# Side-chain substitutions in an antibody against a Pseudomonas DUF2511 protein

The target was a DUF2511 domain-containing protein from Pseudomonas, or possibly one domain of it.

Target sequence: MRFCLMFPAVLALAGCGGEGGVTVSHAEYGEKWPFTVEKVELACQDGPPSALAKTEDGKLYALNGSARSKASQNGWLDGRLISKPNPELPGTTMDYSEISARAMKLCPSYAG

The site combined helical residues, including G65, R68 and R80, with loop residues such as D78, L89, T92, D95 and Y96. The binder was an antibody Fv.

Starting design: VH: QVQLVQSGGGLVQPGGSLRVSCAASGFTFNDYVMDWVRQAPGKGFEWVGRSRSKANNFTTEYAASVRGRFTISRHTSEDLLYLELNTVKTEDTAVYFCARTQTYGFEEHEEPTRMDIWGQGTMVTVSS VL: DIQMTQSPSSVSASVGDRVIITCRASQGINDDLAWYQQKPGRAPRLLIYDAKNLESGVPSRFSGRGSGTEFTLTINSLQPEDFATYYCQQYFSLPLTFGGGTKVEIK

The two are predicted to dock like this:
């Protein structure tokens, strides 16, 4: 049985197509894992697609620019706050664009 | 209206010094990150340096090509941004732009993004 | 330092054409990318930020796509006022770096 994942800030109609929320983890990504936590649950707020990561303590972190522009009014934190230092670029964090893209695919309007 | 109006510049000999100024109006100057960017004649852009906002004590960061020679500062009560060019070289010849940089809203964890407002540019020519 | 490689270096196109400009980062930069338009003798104008977000006041014929390392600026119906040079710029890490520019000529 699959459940639709709904977050308080998501305004799109819930489409229950038998898919639940998507959890991604250090175990799945290995050395490419970009976050300081071991796992996150992905989400997306449509209009436009806003990529989110939810940590075990229930906080939501913005993963793309659309999410960051809405973050203050939605109580979201910046995804860089849970990102590992980038050893190739001192003073920056690791790229998580692949995970952001996975989160955006949860929005019905995201085309790819 | 929000604007940046630049002044200063001109001709300077190698090894010399000059100041370029950038006057801000229409916004709360001390709340914004400010950047300097230069464009050599017929060329693309090179970032010169940054002054962070009051929330980060106006700390500065510089491109390696100018570090130790250029100084960025603010007159915070007059809403002026300065770039002091010292020990200049011929490769410093460029149009110098000041720009206002938007940030995402973490007070002490300022995350600078795009340069949404630019000054008109100030030509600096380094020639003997 | 992150190298930004922009292509093509120039393009000649007719009014109404679709123009696509590509920018590639030497390593992943999330969506921390802006597009600027510069006309001769003038300051740059911000068009797109965070790879896909249209700046206020910019015509909707401009759009941006991409994340990670590959980005595009599209002008869907080229207008005479779009004659300019276009630059991408990353703000993922210091130093900030720009693409080499794409000159769009109306023919």

Binder residues are labelled VH or VL and numbered sequentially along each chain; unlabelled residues belong to the target. All structures and binding changes here were computed, not measured.

## Trial 1: VL D50->Y, VL S93->M

VL D50 lay against G65 and formed a salt bridge with R68, while VL S93 touched T92. With both substituted, the variant was expected to fall far short of the starting design. It had no reliable pose. Lost charge or added bulk could have been responsible.

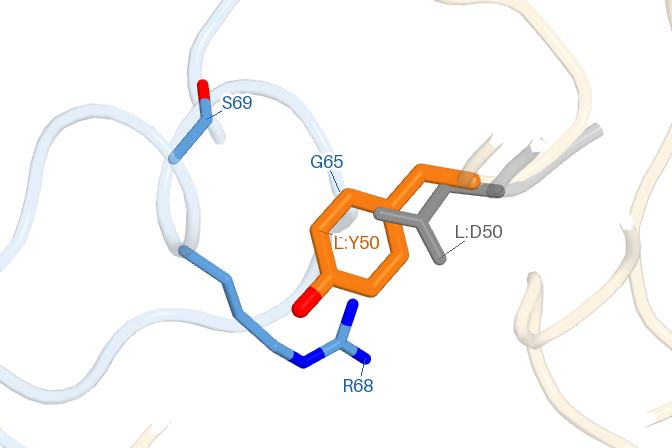
VL D50->Y near G65, R68 and S69, with the old side chain gray, the new one orange and target residues blue. Each close-up shows one of several predicted models, with close polar atoms joined by dashes; a bond that most other predictions lack is treated as absent in the text.

## Trial 2: VH E107->D, VH E111->Y

VH E107 had no steady target contact, and VH E111 rested on R80. The pair was predicted to tighten binding greatly, and the variant became the best design so far. VH D107 still made no steady contact, but VH Y111 reached both D78 and R80. A broad ring may suit that surface, though neither substitution was tested alone.

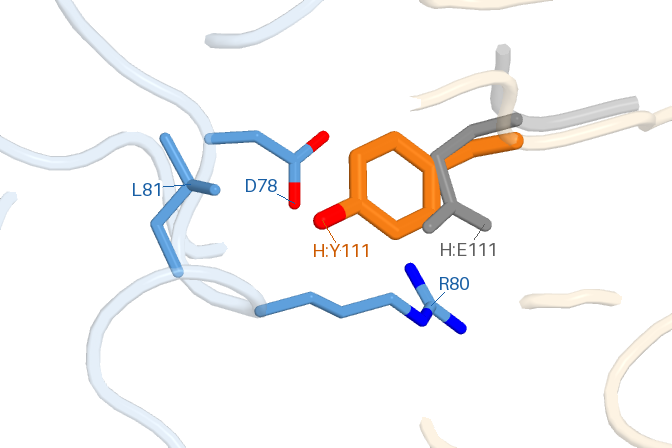
VH E111->Y beside D78, R80 and L81.

## Trial 3: VH F106->L, VL N30->T, VL D31->F, VL F92->W

VH F106 touched A71, L77, D78 and L81, and VL F92 touched L89 and T92. VL N30 hydrogen-bonded along D95 to S97, while VL D31 engaged N64, G65 and R68. The result was modelled as a much poorer binder than the best design so far. No dependable pose emerged, and the blame could not be divided.

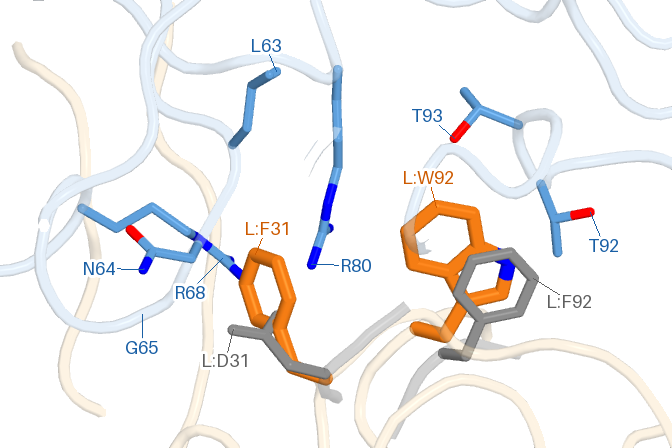
VL D31->F and VL F92->W, with N64, G65, R68 and T92.

## Trial 4: VL D31->G

VL D31 touched N64, hydrogen-bonded to the G65 backbone and paired with R68. Predicted affinity dropped steeply with glycine there. The complex could not be placed confidently, suggesting that the aspartate was an anchor. Glycine offers neither charge nor side-chain hydrogen bonds, and may also loosen the loop.

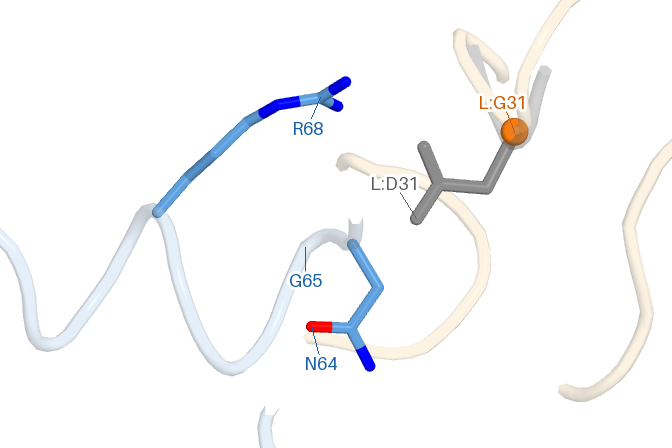
VL D31->G beside N64, G65 and R68.

## Trial 5: VH D31->N, VL D32->E

VH D31 had no steady contact, whereas VL D32 formed salt bridges with R68 and R80. This variant was expected to trail the best design so far. VH N31 stayed uninvolved and VL E32 paired only with R80. VL S93 gained contact with T92, while VH F106 left D78. The longer acid may have fitted less well in this setting.

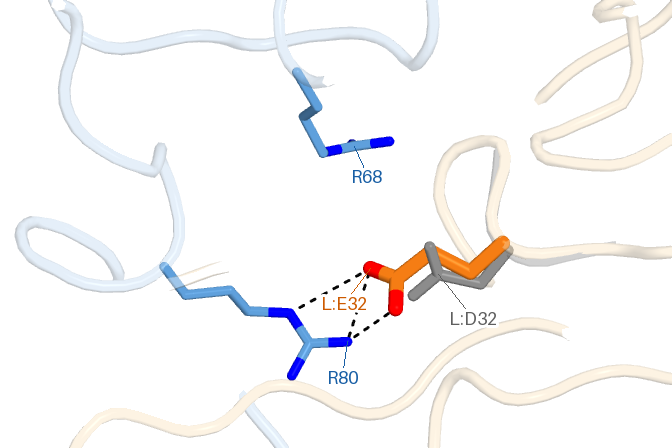
VL D32->E with R68 and R80.

## Trial 6: VH Y111->E, VL Y49->Q

VH Y111 lay on D78 and R80, and framework residue VL Y49 grazed S69. The substitutions left predicted binding about as tight, and were not kept. VH E111 only brushed the target, and VL Q49 had no steady contact. New contacts from VH Y104 to S69 and VL F92 to R80 may have compensated, so VH Y111 did not appear indispensable.

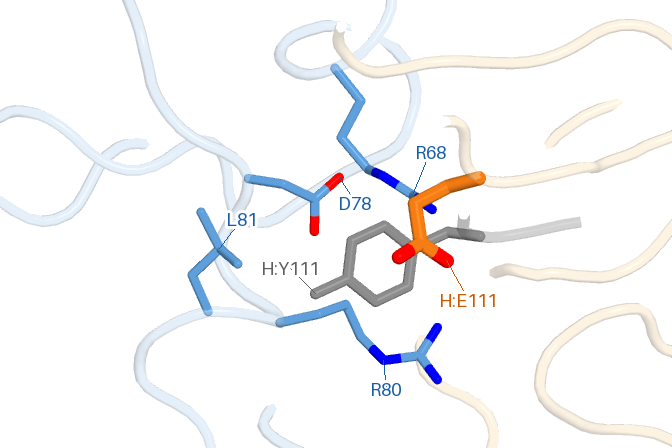
VH Y111->E near R68, D78, R80 and L81.

## Trial 7: VH Y104->F, VL N30->G

VH Y104 leaned on R68. VL N30 lay along D95 and Y96, bonding to D95 through its own backbone and to the backbones of Y96 and S97. The variant was modelled as far weaker than the best design so far. Its pose was uncertain. Losing the asparagine's amide seemed a likelier cause than losing the tyrosine's hydroxyl.

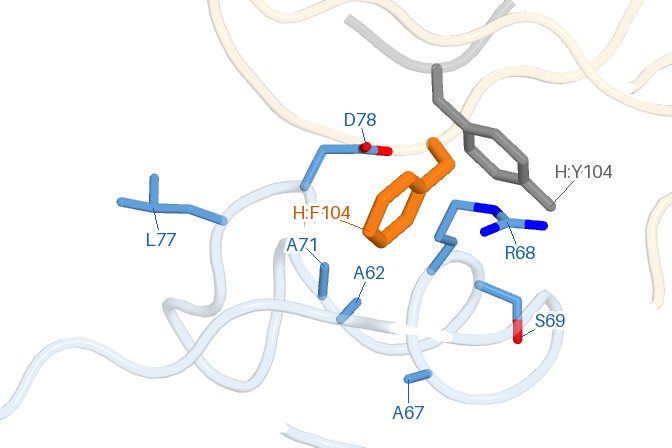
VH Y104->F with R68, S69, A71, L77 and D78.

## Trial 8: VL N30->D, VL N53->P

VL N30 held the D95 to S97 stretch, and VL N53 hydrogen-bonded to the G65 backbone. Computed affinity declined sharply. No trustworthy pose remained. Aspartate lacks the amide's hydrogen-bond donor and might be repelled by D95, while proline could have distorted its own loop.

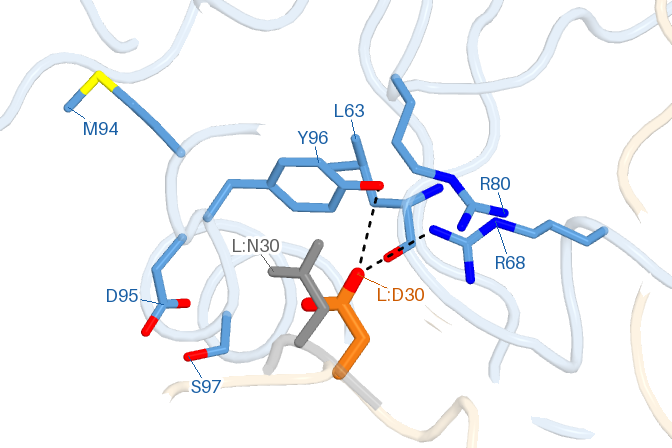
VL N30->D near D95, Y96 and S97.

## Trial 9: VL N30->D, VL F92->Y

VL N30 bonded along D95 to S97, and VL F92 covered L89 and T92. Given these substitutions, binding was expected to fall well below the best design so far. Again the pose was unresolved. The aspartate, shared with trial 8, was the natural suspect.

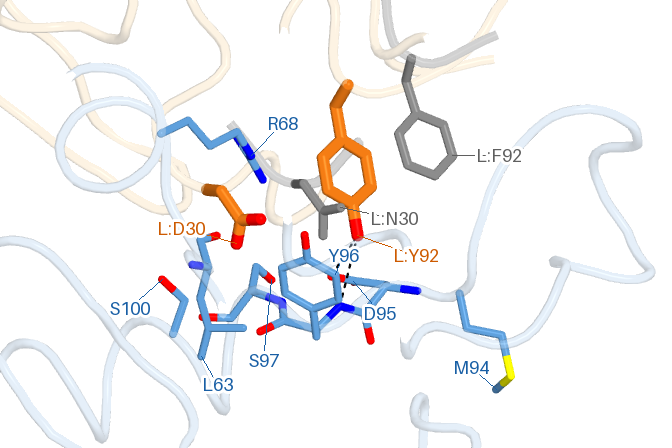
VL N30->D and VL F92->Y, with M94, D95, Y96 and S97.

## Trial 10: VH Y111->I, VL D32->N

VH Y111 touched D78 and R80, and VL D32 paired with R68 and R80. The variant was predicted to bind less tightly than the best design so far. VH I111 kept the tyrosine's partners, but neutral VL N32 made only a hydrogen bond to R80. VH F106 also left L77 and D78. These losses apparently outweighed new VL contacts with G65, T92 and D95.

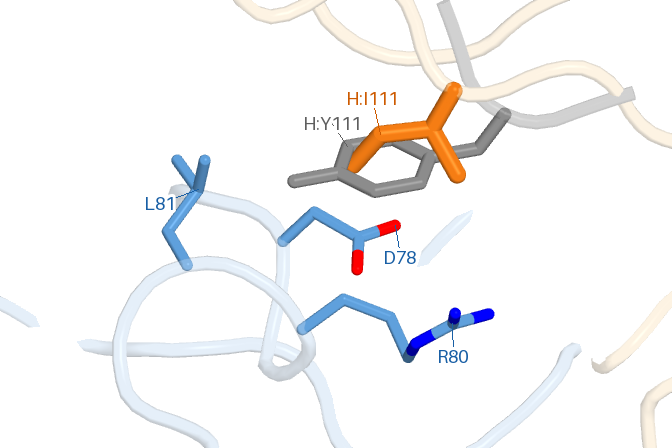
VH Y111->I beside D78, R80 and L81.

## Trial 11: VL G28->S, VL N30->R, VL F92->W, VL S93->R

VL G28 grazed D95, beside the hydrogen bonds of VL N30. VL F92 rested on L89 and T92, which VL S93 only skimmed. This was computed to be a far poorer binder than the best design so far. It lacked a credible pose, perhaps because larger side chains crowded the target loop.

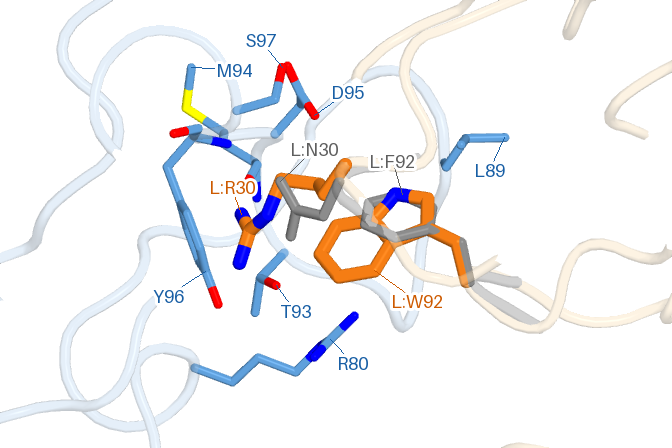
VL N30->R and VL F92->W, overlaid on the earlier design's pose, near L89, D95 and Y96.

## Trial 12: VH Y104->R

VH Y104 lay against R68. Predicted affinity improved with arginine, making this the best design so far. VH R104 still touched R68 and added a salt bridge to D78, which plausibly outweighed the nearby like charges of R68 and R80. VL F92 also gained a backbone hydrogen bond to T92 and contact with D95, while VH F106 left D78 and VH H109 left L81.

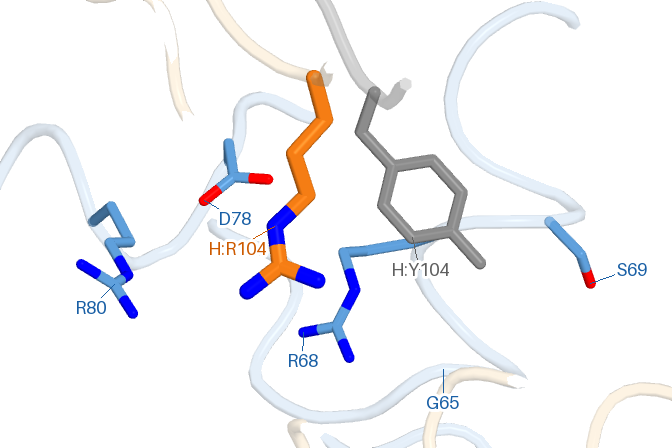
VH Y104->R with R68, D78 and R80.

## Trial 13: VH R104->Q, VL G28->A, VL D32->E, VL S93->G

VH R104 touched R68 and paired with D78, and VL D32 paired with R80. VL G28 brushed D95, and VL S93 brushed L89 and T92. The variant was expected to lag far behind the best design so far.

VL E32 kept its salt bridge, VL A28 met D95 and VL G93 grazed T92. VH Q104 still touched R68 but lost D78. That may have hurt, along with VL Q27 leaving L89 and VL F92 losing its bond to T92.

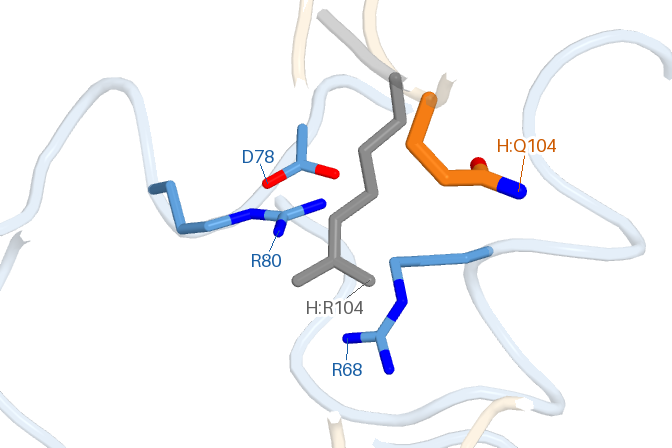
VH R104->Q near R68, D78 and R80.

## Trial 14: VH R104->Y, VH G105->D, VL D32->E, VL F92->Y

VH R104 engaged R68 and D78, VH G105 had no steady contact, and VL D32 paired with R80. VL F92 touched L89, T92 and D95. Together, the substitutions were predicted to tighten binding, and the variant became the best design so far.

VL Y92 kept L89 and T92 and hydrogen-bonded to the T93 backbone. VH Y104 rested on R68, VH D105 grazed S72, and VL E32 merely brushed R68. VH F106 gained R68, A71 and D78. The new bond and packing may have offset the lost salt bridges and the lost hydrogen bonds to S97 and G65, but no substitution could be credited alone.

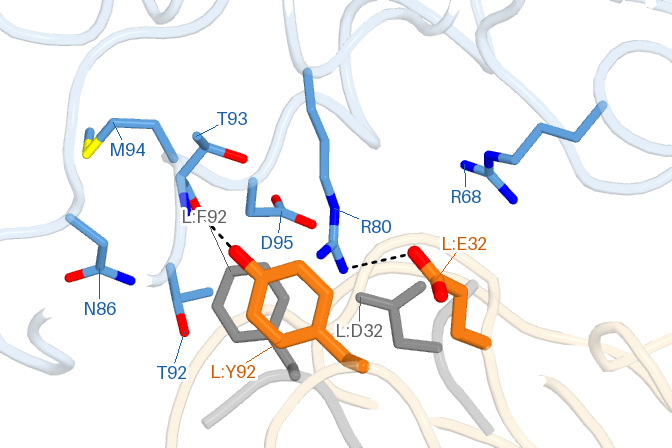
VL F92->Y and VL D32->E, with R68, R80, T92 and T93.

## Trial 15: VL G28->W, VL I29->V, VL N30->R, VL D50->N

VL G28 and VL I29 skimmed D95, VL N30 bonded to D95 and Y96, and VL D50 touched G65. The variant was modelled as much weaker than the best design so far. No convincing pose was found, possibly because tryptophan and arginine disrupted the close fit at D95.

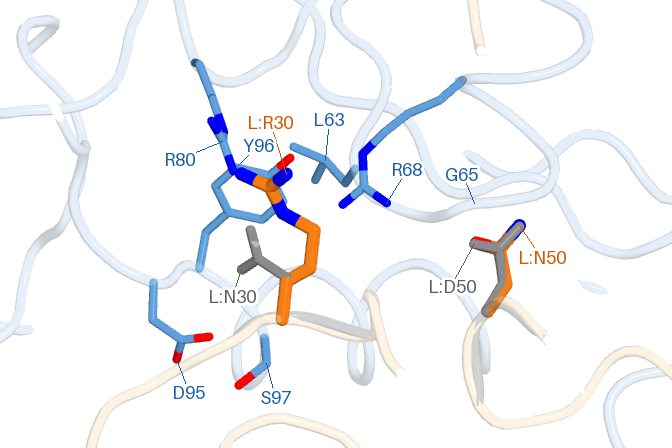
VL N30->R and VL D50->N, overlaid on the earlier design's pose, near G65, D95 and Y96.

## Trial 16: VH H109->I

VH H109 lay against D78 and hydrogen-bonded to it. Predicted affinity hardly moved with isoleucine, which was not kept. VH I109 only grazed L81, suggesting that the histidine's bond added little.

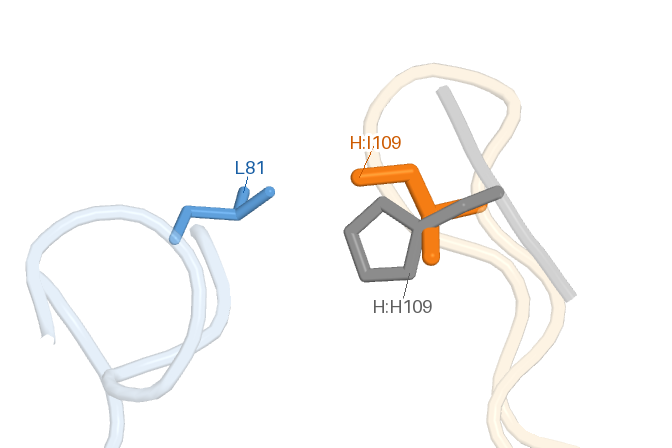
VH H109->I near L81, with the old binder overlaid on the new pose.

## The final design

The best design overall came from trial 14 and was predicted to bind far better than the start. It carried VH G105->D, VH E107->D, VH E111->Y, VL D32->E and VL F92->Y.

Final design: VH: QVQLVQSGGGLVQPGGSLRVSCAASGFTFNDYVMDWVRQAPGKGFEWVGRSRSKANNFTTEYAASVRGRFTISRHTSEDLLYLELNTVKTEDTAVYFCARTQTYDFDEHEYPTRMDIWGQGTMVTVSS VL: DIQMTQSPSSVSASVGDRVIITCRASQGINDELAWYQQKPGRAPRLLIYDAKNLESGVPSRFSGRGSGTEFTLTINSLQPEDFATYYCQQYYSLPLTFGGGTKVEIK

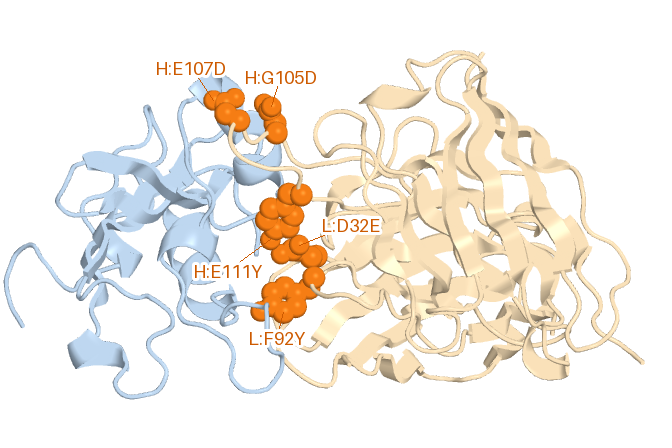
The final complex, target pale blue and binder pale orange, with side chains that differ from the start as orange spheres.

## What this target wants

The predictions favored a short acid at VL 31, facing G65 and R68, and asparagine at VL 30, against D95 and Y96. Every variant that replaced either lost its pose, although only VL D31 was tested alone.

They also favored aromatic packing, with VL Y92 on L89 and T92, VH F106 across R68, A71, L77 and D78, and, less decisively, VH Y111 on D78 and R80. VH 104 accommodated tyrosine on R68 or arginine reaching D78. The effect of glutamate at VL 32 appeared to depend on its companions, and VH 109 tolerated isoleucine.

The predictions argued against stripping the side chain from VL 31 and, more tentatively, against charge at VL 30, a neutral residue at VL 32 or tryptophan at VL 92.